# Minibinder variants against a Mucorales N-alpha-acetyltransferase 40

Target sequence: MSRYDESYTGWNELGKRHEMLEPQTRYLIARSSTDPTDKKGFLSFQMTREETLDDYKMDNTAYCYEIQIEPHAQNQGLGGYLMNLLYQIGCHWKMDKVMLTVFKANQGAFRFYTDKLGFELDPISPSTCLPLYRAKKFDYDLLSKPCQHH

Starting binder sequence: QKYDIEIVRGMDKKKAEELKRIVKERMKDKAKASVEEKVKNVRKIAEEFYGKEVEVLPLESPEEFPDILALIVHPKDAKEPSGMVIVLPNLAN

Predicted structure:
């Protein structure tokens, strides 16, 4: 993963980074209301289908690939605001959940998503579905927040 | 309002920006209107613009951003995720 993706974003698989540049990737961009060229941050996402523990079920997912807040705009709640918008957008379109990848080394992001935004380890995350000695081989986890109206 | 939010890619950017401009101009004097009244007005504007039925849904704002109303706007018959988000001042509180 490149260093440019280490802010609020979780880990992005190499295949998913490529998909972020595809026509299906969408952005929520925050910018100054008085100067449109002054971008304060963004969230990138895609509506995807993700595997579950049930071989006969895929989850429809609003998947956040990246979230980045400019330094001068940090600590104002903007990252949480963008993620909450994504959650509401995903749930409106009847997705099963919002989902993201987080590097294990990024404990700040992990705590932000789990403690502040109510995300949880997804059932298919390595830490959830594998024995500890195998889970340790992964440098990431998958976090998700289920929609209540799926 | 401190921030403006937009969705980009996968849609006609020029038409989306034009609709946002029209909505912001016609809603400029309605910052204190109820959310229900704002939704009703935006739906009318968007339906005039697209020439078909449009769904408008107000999104909840966290406590940090009480003066912003974000609206999902999309064709009512959409079968797949589509549309835009329009942001308006919300001073009814």
């Amino acid at each position: 993963m490149s260093r440019y993706d280490e802010s609020y974003t979780g880990w992005n698989e190499l295949g998913k980074r490529h998909e972020m540049l595809e026509p299906q990737t969408r952005y929520l961009i925050a910018r100054s209301s008085t100067d449109p060229t002054d971008k304060k941050g963004f969230l990138s996402f895609q509506m995807t289908r993700e595997e579950t523990l049930d071989d006969y079920k895929m989850d429809n997912t609003a998947y956040c690939y990246e979230i980045q807040i400019e330094p001068h705009a940090q600590n104002q709640g903007l990252g949480g605001y963008l993620m909450n918008l994504l959650y509401q957008i995903g749930c409106h379109w009847k997705m099963d959940k919002v989902m993201l990848t987080v590097f294990k080394a990024n404990q700040g992001a992990f705590r932000f998503y789990t403690d502040k935004l109510g995300f949880e380890l997804d059932p298919i995350s390595p830490s959830t579905c594998l024995p500890l000695y195998r889970a340790k081989k992964f440098d990431y986890d998958l976090l998700s927040k289920p929609c209540q109206h799926h | 309002q401190k921030y403006d939010i937009e969705i980009v890619r996968g849609m006609d950017k020029k038409k989306a920006e034009e609709l946002k401009r029209i909505v912001k101009e016609r809603m400029k004097d309605k910052a204190k209107a109820s959310v229900e009244e704002k939704v009703k007005n935006v739906r009318k504007i968007a339906e005039e613009f697209y020439g078909k039925e449009v769904e408008v849904l107000p999104l909840e704002s966290p406590e940090e951003f009480p003066d912003i109303l974000a609206l999902i706007v999309h064709p009512k018959d959409a079968k797949e995720p589509s549309g835009m988000v329009i942001v308006l001042p919300n001073l009814a509180n």

The target was N-alpha-acetyltransferase 40 from Mucorales, possibly a single domain of it. Its site combined a strand edge, Arg26 to Ser32, with a largely hydrophobic helix face running from Leu78 through Tyr81, Leu85 and Ile89 to His92 and Trp93. The first strand of the 93-residue binder paired with that edge, while its other strands and loops covered the helix.

All structures and binding effects here were predicted by computation, and none was measured. Each variant was made from the template, meaning the best design at that point, and compared with it.

## 1. D4Q, I5F, S82W

Together, D4Q, I5F and S82W were predicted to impair binding and were not kept. On the binder's first strand, Gln4 stayed paired with target Arg31 and added a hydrogen bond to Ser33. Phe5 occupied the same target pocket as Ile5 (Ala30, Tyr81, Leu82, Leu85) and also reached Leu78. Loop residue Trp82 only grazed the target, and binder Ala78 lost target Trp93. The extra bulk may have fitted poorly, but no mutation was tested alone.

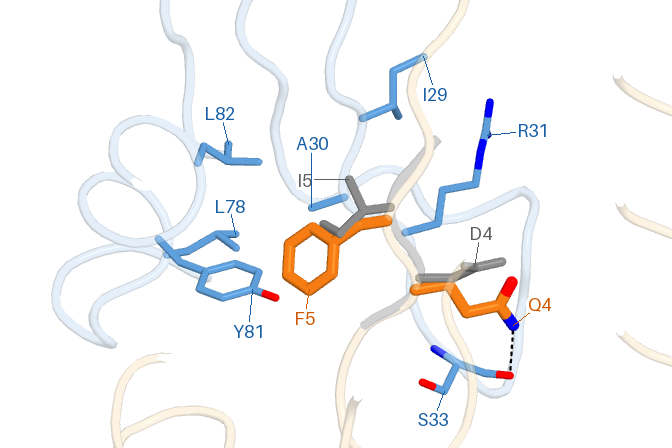
I5F and D4Q near target Arg31, Ser33 and Tyr81, with old side chains gray, new ones orange and target residues blue. Throughout, dashed lines are the polar contacts of just the one model drawn; the text follows the consensus of the predictions, so the two can differ.

## 2. A78E

A78E was predicted to be harmless but no help, so the template stood. In this binder loop, glutamate lay against target Trp93 as alanine had, suggesting that the carbons nearest the backbone were enough for the contact.

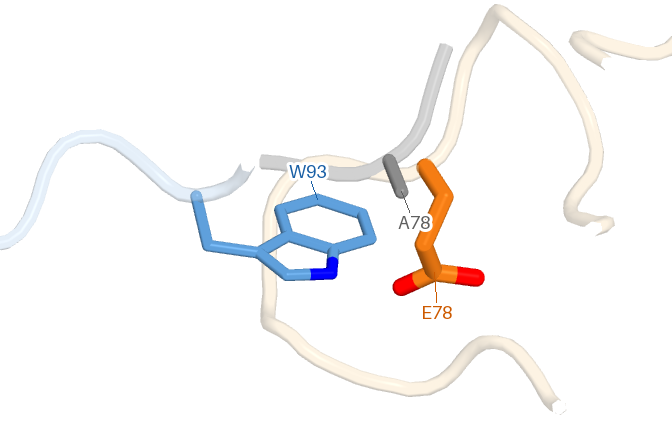
A78E beside target Trp93.

## 3. Q1S, I5K, F65L

The combination of Q1S, I5K and F65L was predicted to impair binding severely and was dropped. The binder could not be placed reliably, so its new contacts were unknown. Lysine in the hydrophobic pocket formerly filled by binder Ile5 was a plausible cause, since burying a charge is costly. The variant also gave up the Phe65 ring, which had covered target Gly77, Leu78 and Tyr81.

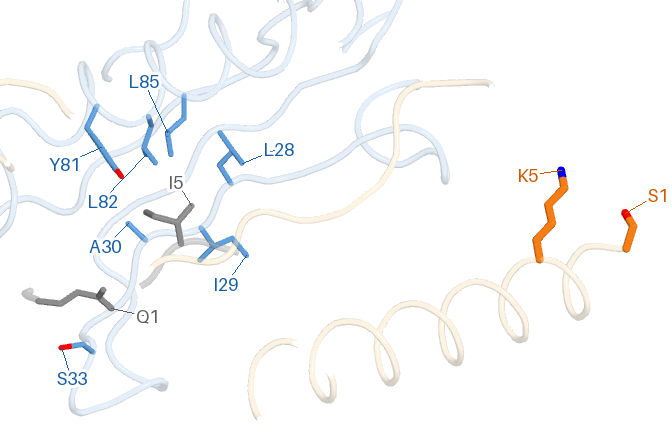
I5K and Q1S, laid onto the earlier design's pose, near target Ala30, Ser33 and Tyr81.

## 4. F65P, I68G, H74F

F65P, I68G and H74F were predicted to be very harmful as a set, and the template was retained. No dependable complex emerged. Proline removed the binder's aromatic ring near target Tyr81, glycine probably loosened the third strand, and phenylalanine could not supply the hydrogen bond from binder His74 to target His92. Any of these could have contributed.

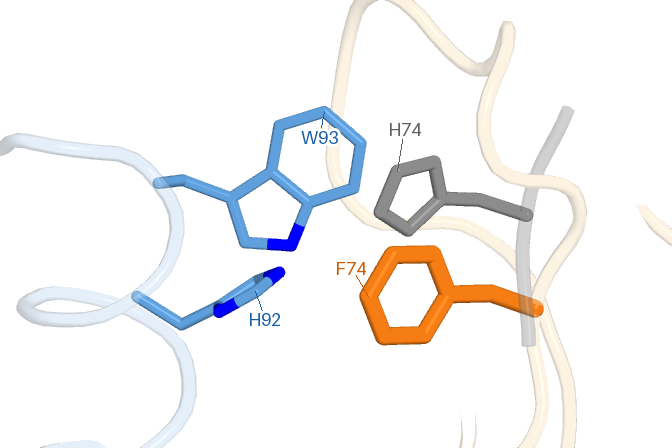
H74F with target His92 and Trp93.

## 5. Q1M, I5L, F65E

Binding was predicted to be impaired by Q1M, I5L and F65E, which were set aside. Binder Met1 preserved the backbone hydrogen bond to target Ser33. Leu5, branched differently from isoleucine, no longer reached target Leu82, and Glu65 made no lasting contact where phenylalanine had covered the helix. Reduced hydrophobic packing was a likely explanation, although binder Leu59 gained target Leu85.

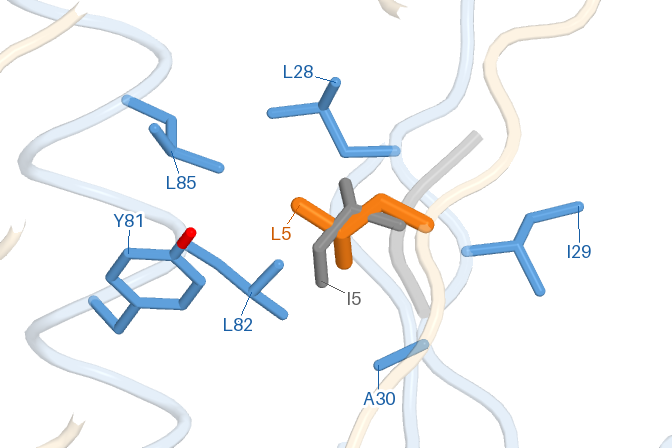
I5L among target Ala30, Tyr81, Leu82 and Leu85.

## 6. V85L

V85L was predicted to improve binding, and this variant became the template. On the binder's fourth strand, valine had rested against target Ile89, whereas leucine only brushed target Leu85. Elsewhere, binder Ile68 settled onto target Tyr81. The longer side chain may have adjusted how the sheet sat on the helix, but the contacts did not clearly explain the gain.

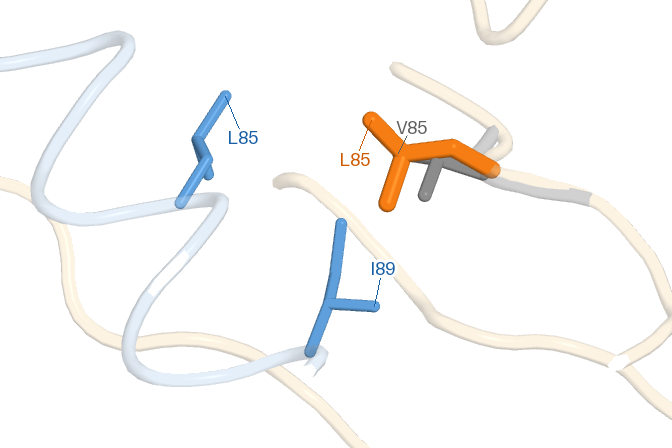
Binder mutation V85L opposite target Leu85 and Ile89.

## 7. I7G

I7G was predicted to leave binding about the same and was not adopted. Isoleucine on the first strand had packed against target Leu28, while glycine only skimmed Tyr27 and Leu28. Binder Val8 and Ile68 also lost their packing, which suggested that none of these contacts was essential.

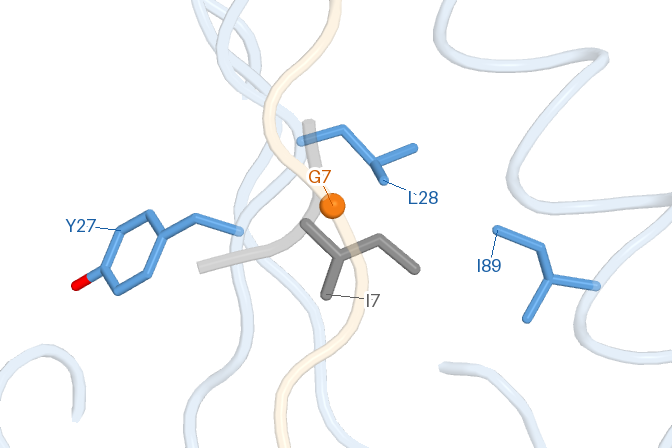
I7G near target Tyr27, Leu28 and Ile89.

## 8. R9F, F65P, S82G

With R9F, F65P and S82G, binding was predicted to be greatly impaired, and the template stayed. Binder Arg9 had hydrogen-bonded to target His18, which Phe9 hardly touched. Gly82, like serine before it, made little contact. Pro65 abandoned the target patch of Gly77, Leu78 and Tyr81, and binder Tyr3 lost its hydrogen bond to nearby target Gln76. Both variants containing F65P fared badly, hinting that proline distorted this loop, though it was never isolated.

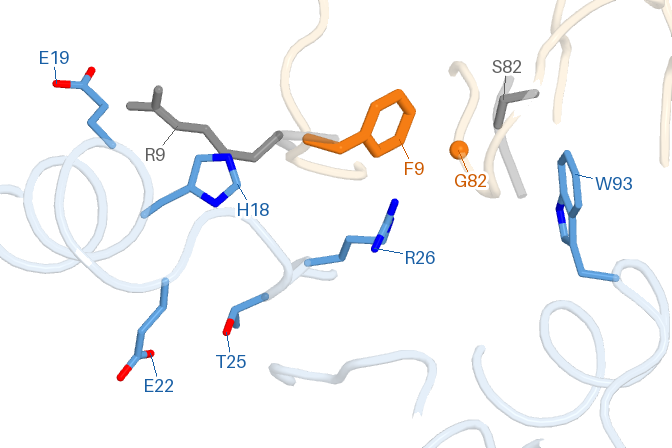
R9F and S82G with target His18, Arg26 and Trp93.

## 9. Y3L, I7N, L85I

Y3L, I7N and L85I were predicted to be neutral overall and were not carried forward. Binder Leu3 kept target Leu78 but traded tyrosine's contacts with Lys40 and Gln76 for packing against Ala30 and Tyr81. Asn7 still met target Leu28, and Ile85 reached target Ile89. New hydrophobic contacts may have offset the hydrogen bonds lost around the binder's N-terminus.

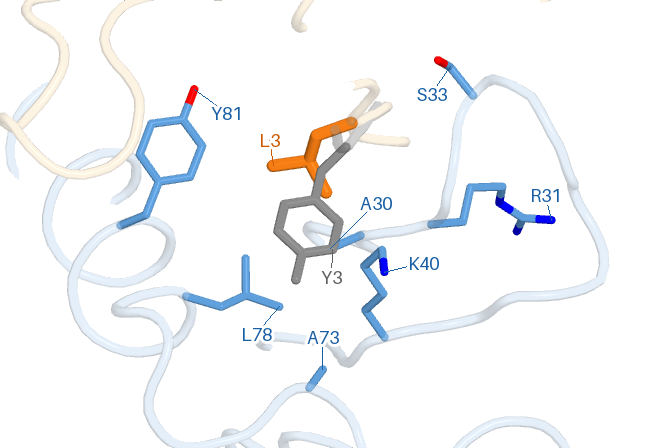
Y3L among target Ala30, Lys40, Leu78 and Tyr81.

## 10. E6D, E60N, P81S

The set E6D, E60N and P81S was predicted to be strongly harmful and was discarded. Binder Asp6 kept the strand pairing and the salt bridge to target Arg31, and the Asn60 backbone bonded to target Asn84 as well as Gln88. The clearest loss was in a binder loop: Pro81 had packed against target Met47 and Trp93 and hydrogen-bonded to Arg26, whereas serine merely brushed Arg26. Losing that rigid, nonpolar ring was the likeliest cause, though an unproven one.

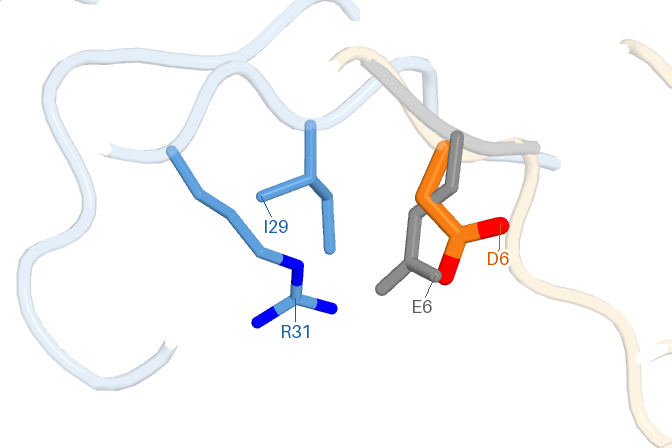
E6D beside target Ile29 and Arg31.

## 11. V8T

V8T was predicted to make little difference to binding, leaving the template unchanged. Threonine, beta-branched like valine, maintained backbone pairing with target Tyr27. It exchanged packing against target Ile29 for a further hydrogen bond to the Tyr27 backbone, apparently an even trade.

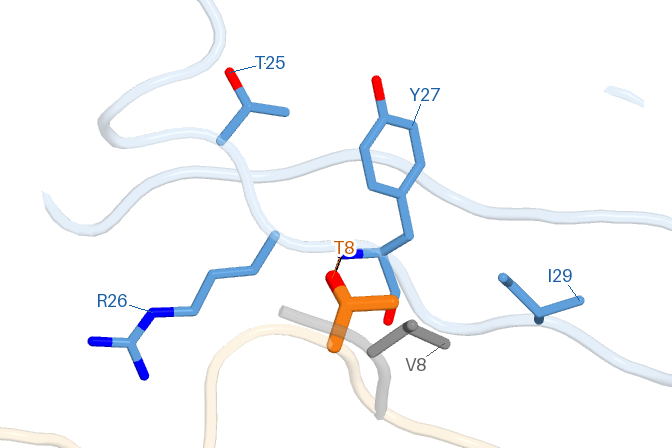
V8T alongside target Tyr27 and Ile29.

## 12. E64Q, I68V, E80D

E64Q, I68V and E80D were jointly predicted to impair binding and were not kept. Binder Val68 touched target Tyr81 as isoleucine had. In the loops, Gln64 lost a faint contact with target Gln76, and Asp80 remained at the fringe of target Trp93. Binder Arg9 came close to target Arg26, a possible repulsion, but the mutated residues' own contacts explained little.

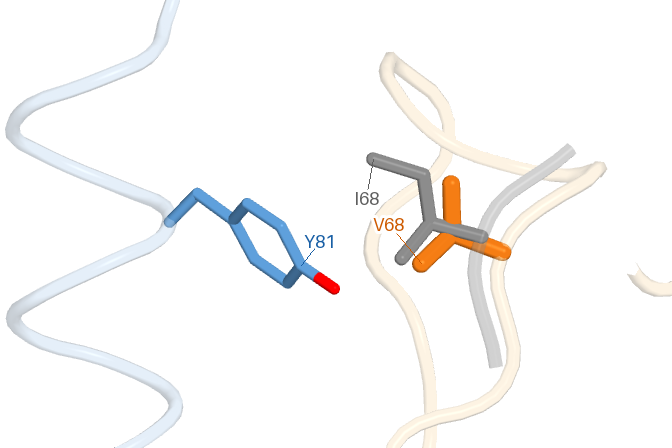
I68V against target Tyr81.

## 13. Q1M, I7G, I72F

Q1M, I7G and I72F were predicted to improve binding greatly, and all three entered the template. On the third strand, Phe72 kept isoleucine's contacts with target Ile89 and His92 and extended to Trp93. Binder Leu59 gained target Ile89, Arg9 packed against target Arg26, and the Ser82 backbone bonded to target Trp93, although Val8 left the target strand. Met1 made the same hydrogen bond as glutamine, and I7G alone had been neutral, so a better fit around position 72 was a reasonable but unconfirmed inference.

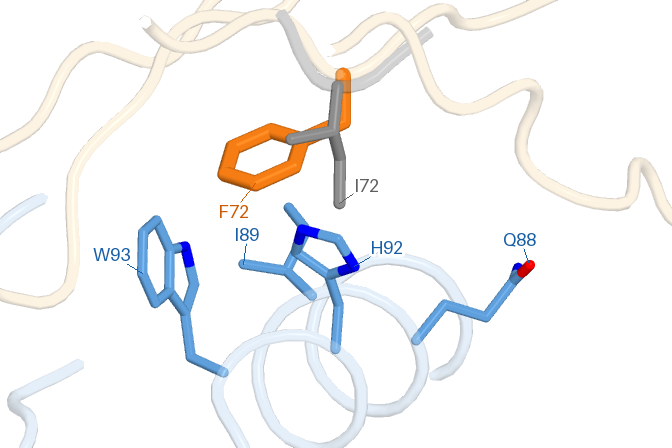
I72F with target Gln88, Ile89, His92 and Trp93.

## 14. R9F, I68Q, S82L

Adding R9F, I68Q and S82L was predicted to be helpful, giving a new template. Binder Phe9 retained target Arg26 and Phe45, swapped Met47 for Ile89, and removed a positive charge from beside Arg26. Gln68 hydrogen-bonded to target Tyr81 where isoleucine had packed, and Leu82 preserved the backbone bond to target Trp93. The credit could not be divided. R9F had also appeared in variant 8, so a poor combination need not condemn each of its members.

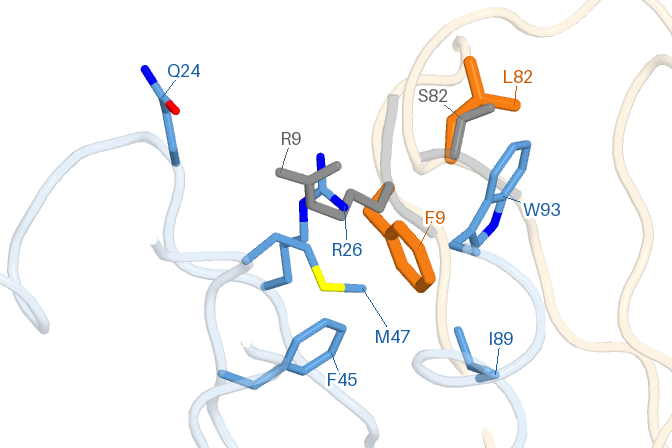
R9F and S82L near target Arg26, Phe45, Ile89 and Trp93.

## 15. I5R, F9I, L59P

I5R, F9I and L59P were predicted to impair binding severely, and none was retained. The model gave no trustworthy binding arrangement. As in variant 3, a charged residue replaced binder Ile5, which probably ill suited its hydrophobic pocket. Loss of the Phe9 ring, or of Leu59 from against target Leu85 and Gln88, may have added to the damage.

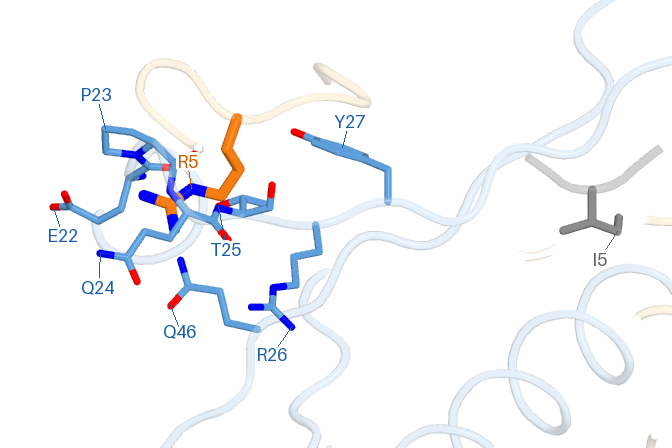
I5R, laid onto the earlier design's pose, with target Gln24, Arg26, Tyr27 and Gln46.

## 16. G7L

Predicted binding was essentially unchanged by G7L, so the template kept glycine. Leucine reached target Leu28 and Phe45, but binder Phe9 lost Phe45, and Pro81 lost target Arg26 and Met47. Filling this space seemed to redistribute contacts without a net benefit.

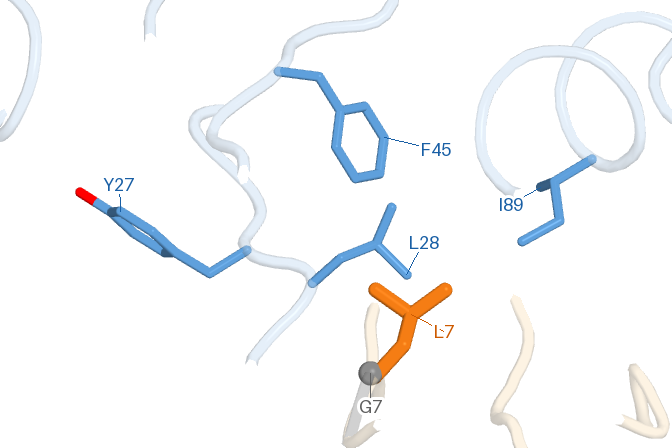
G7L near target Leu28 and Phe45.

## 17. E6D, F65E, F72L

Taken together, E6D, F65E and F72L were predicted to be harmless, without displacing the template. Binder Asp6 lost the salt bridge to target Arg31, Glu65 held only target Tyr81, and Leu72 kept target Ile89 and His92 but not Trp93. New packing of binder Tyr3, Glu55 and Leu82 against target Tyr81, His92 and Trp93, respectively, may have compensated. Neither phenylalanine appeared indispensable in this background.

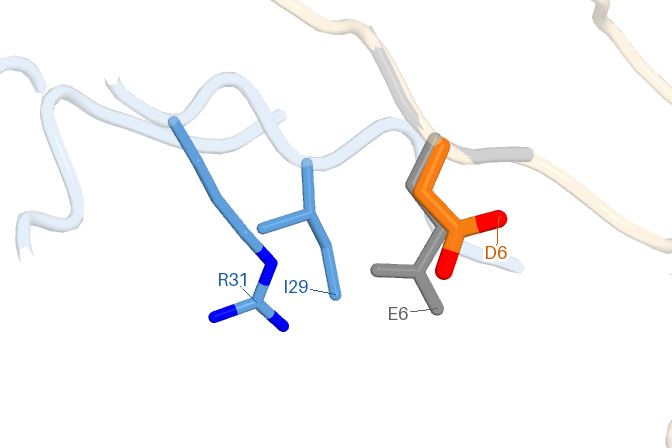
E6D next to target Ile29 and Arg31.

## 18. V39A, Q68M, F72Y

V39A, Q68M and F72Y were predicted to have little net effect on binding and were not adopted. Position 39, in a binder helix, had no stable target contact before or after. Met68 replaced the hydrogen bond to target Tyr81 with packing. Tyr72 retained phenylalanine's contacts and added a hydrogen bond to target Trp93, while binder Leu82 lost its own, perhaps cancelling any benefit.

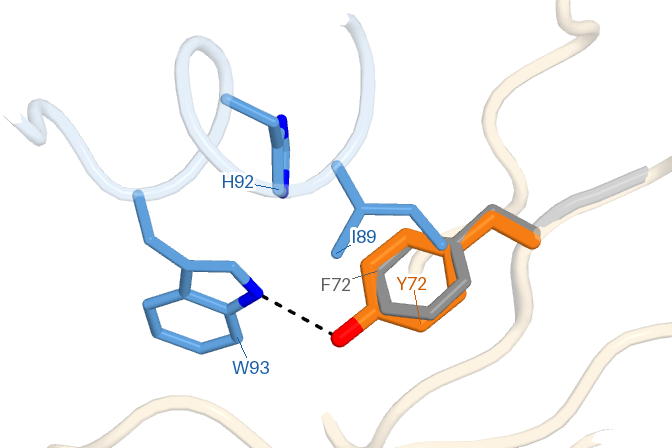
F72Y against target Ile89, His92 and Trp93.

## The best design and what the target wants

Variant 14 ranked best overall, with predicted binding far better than that of the start. It carried Q1M, I7G, R9F, I68Q, I72F, S82L and V85L.

Final binder sequence: MKYDIEGVFGMDKKKAEELKRIVKERMKDKAKASVEEKVKNVRKIAEEFYGKEVEVLPLESPEEFPDQLALFVHPKDAKEPLGMLIVLPNLAN

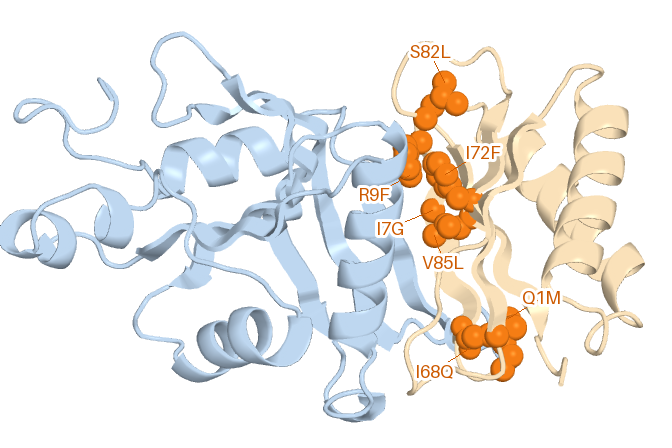
The whole final complex, with the target pale blue, the binder pale orange and side chains that differ from the start as orange spheres.

The predictions favored a binder that paired its backbone at positions 2, 4 and 6 with target Ser33, Arg31 and Ile29 while covering the adjacent helix with nonpolar side chains. Binder Ile5 filled the pocket between strand and helix, and every variant replacing it ranked lower, though always with other mutations present. Toward target Ile89, His92 and Trp93, the preferred designs had a large hydrophobic residue at binder position 72, with phenylalanine, tyrosine and leucine appearing in comparable variants, supported by His74 and Pro81. Leucine was favored over valine at binder position 85. The best design also placed Phe9 against target Arg26 and Phe45, and Phe65 and Gln68 against target Tyr81.

Binder position 7 accepted very different residues, and positions 8 and 78 tolerated polar ones. On the evidence of combined mutations, the predictions favored avoiding a positive charge at position 5, proline at position 65 and the loss of Pro81. Extra hydrogen bonds or bulk did not reliably help, as a contact gained in one place often came with another lost elsewhere.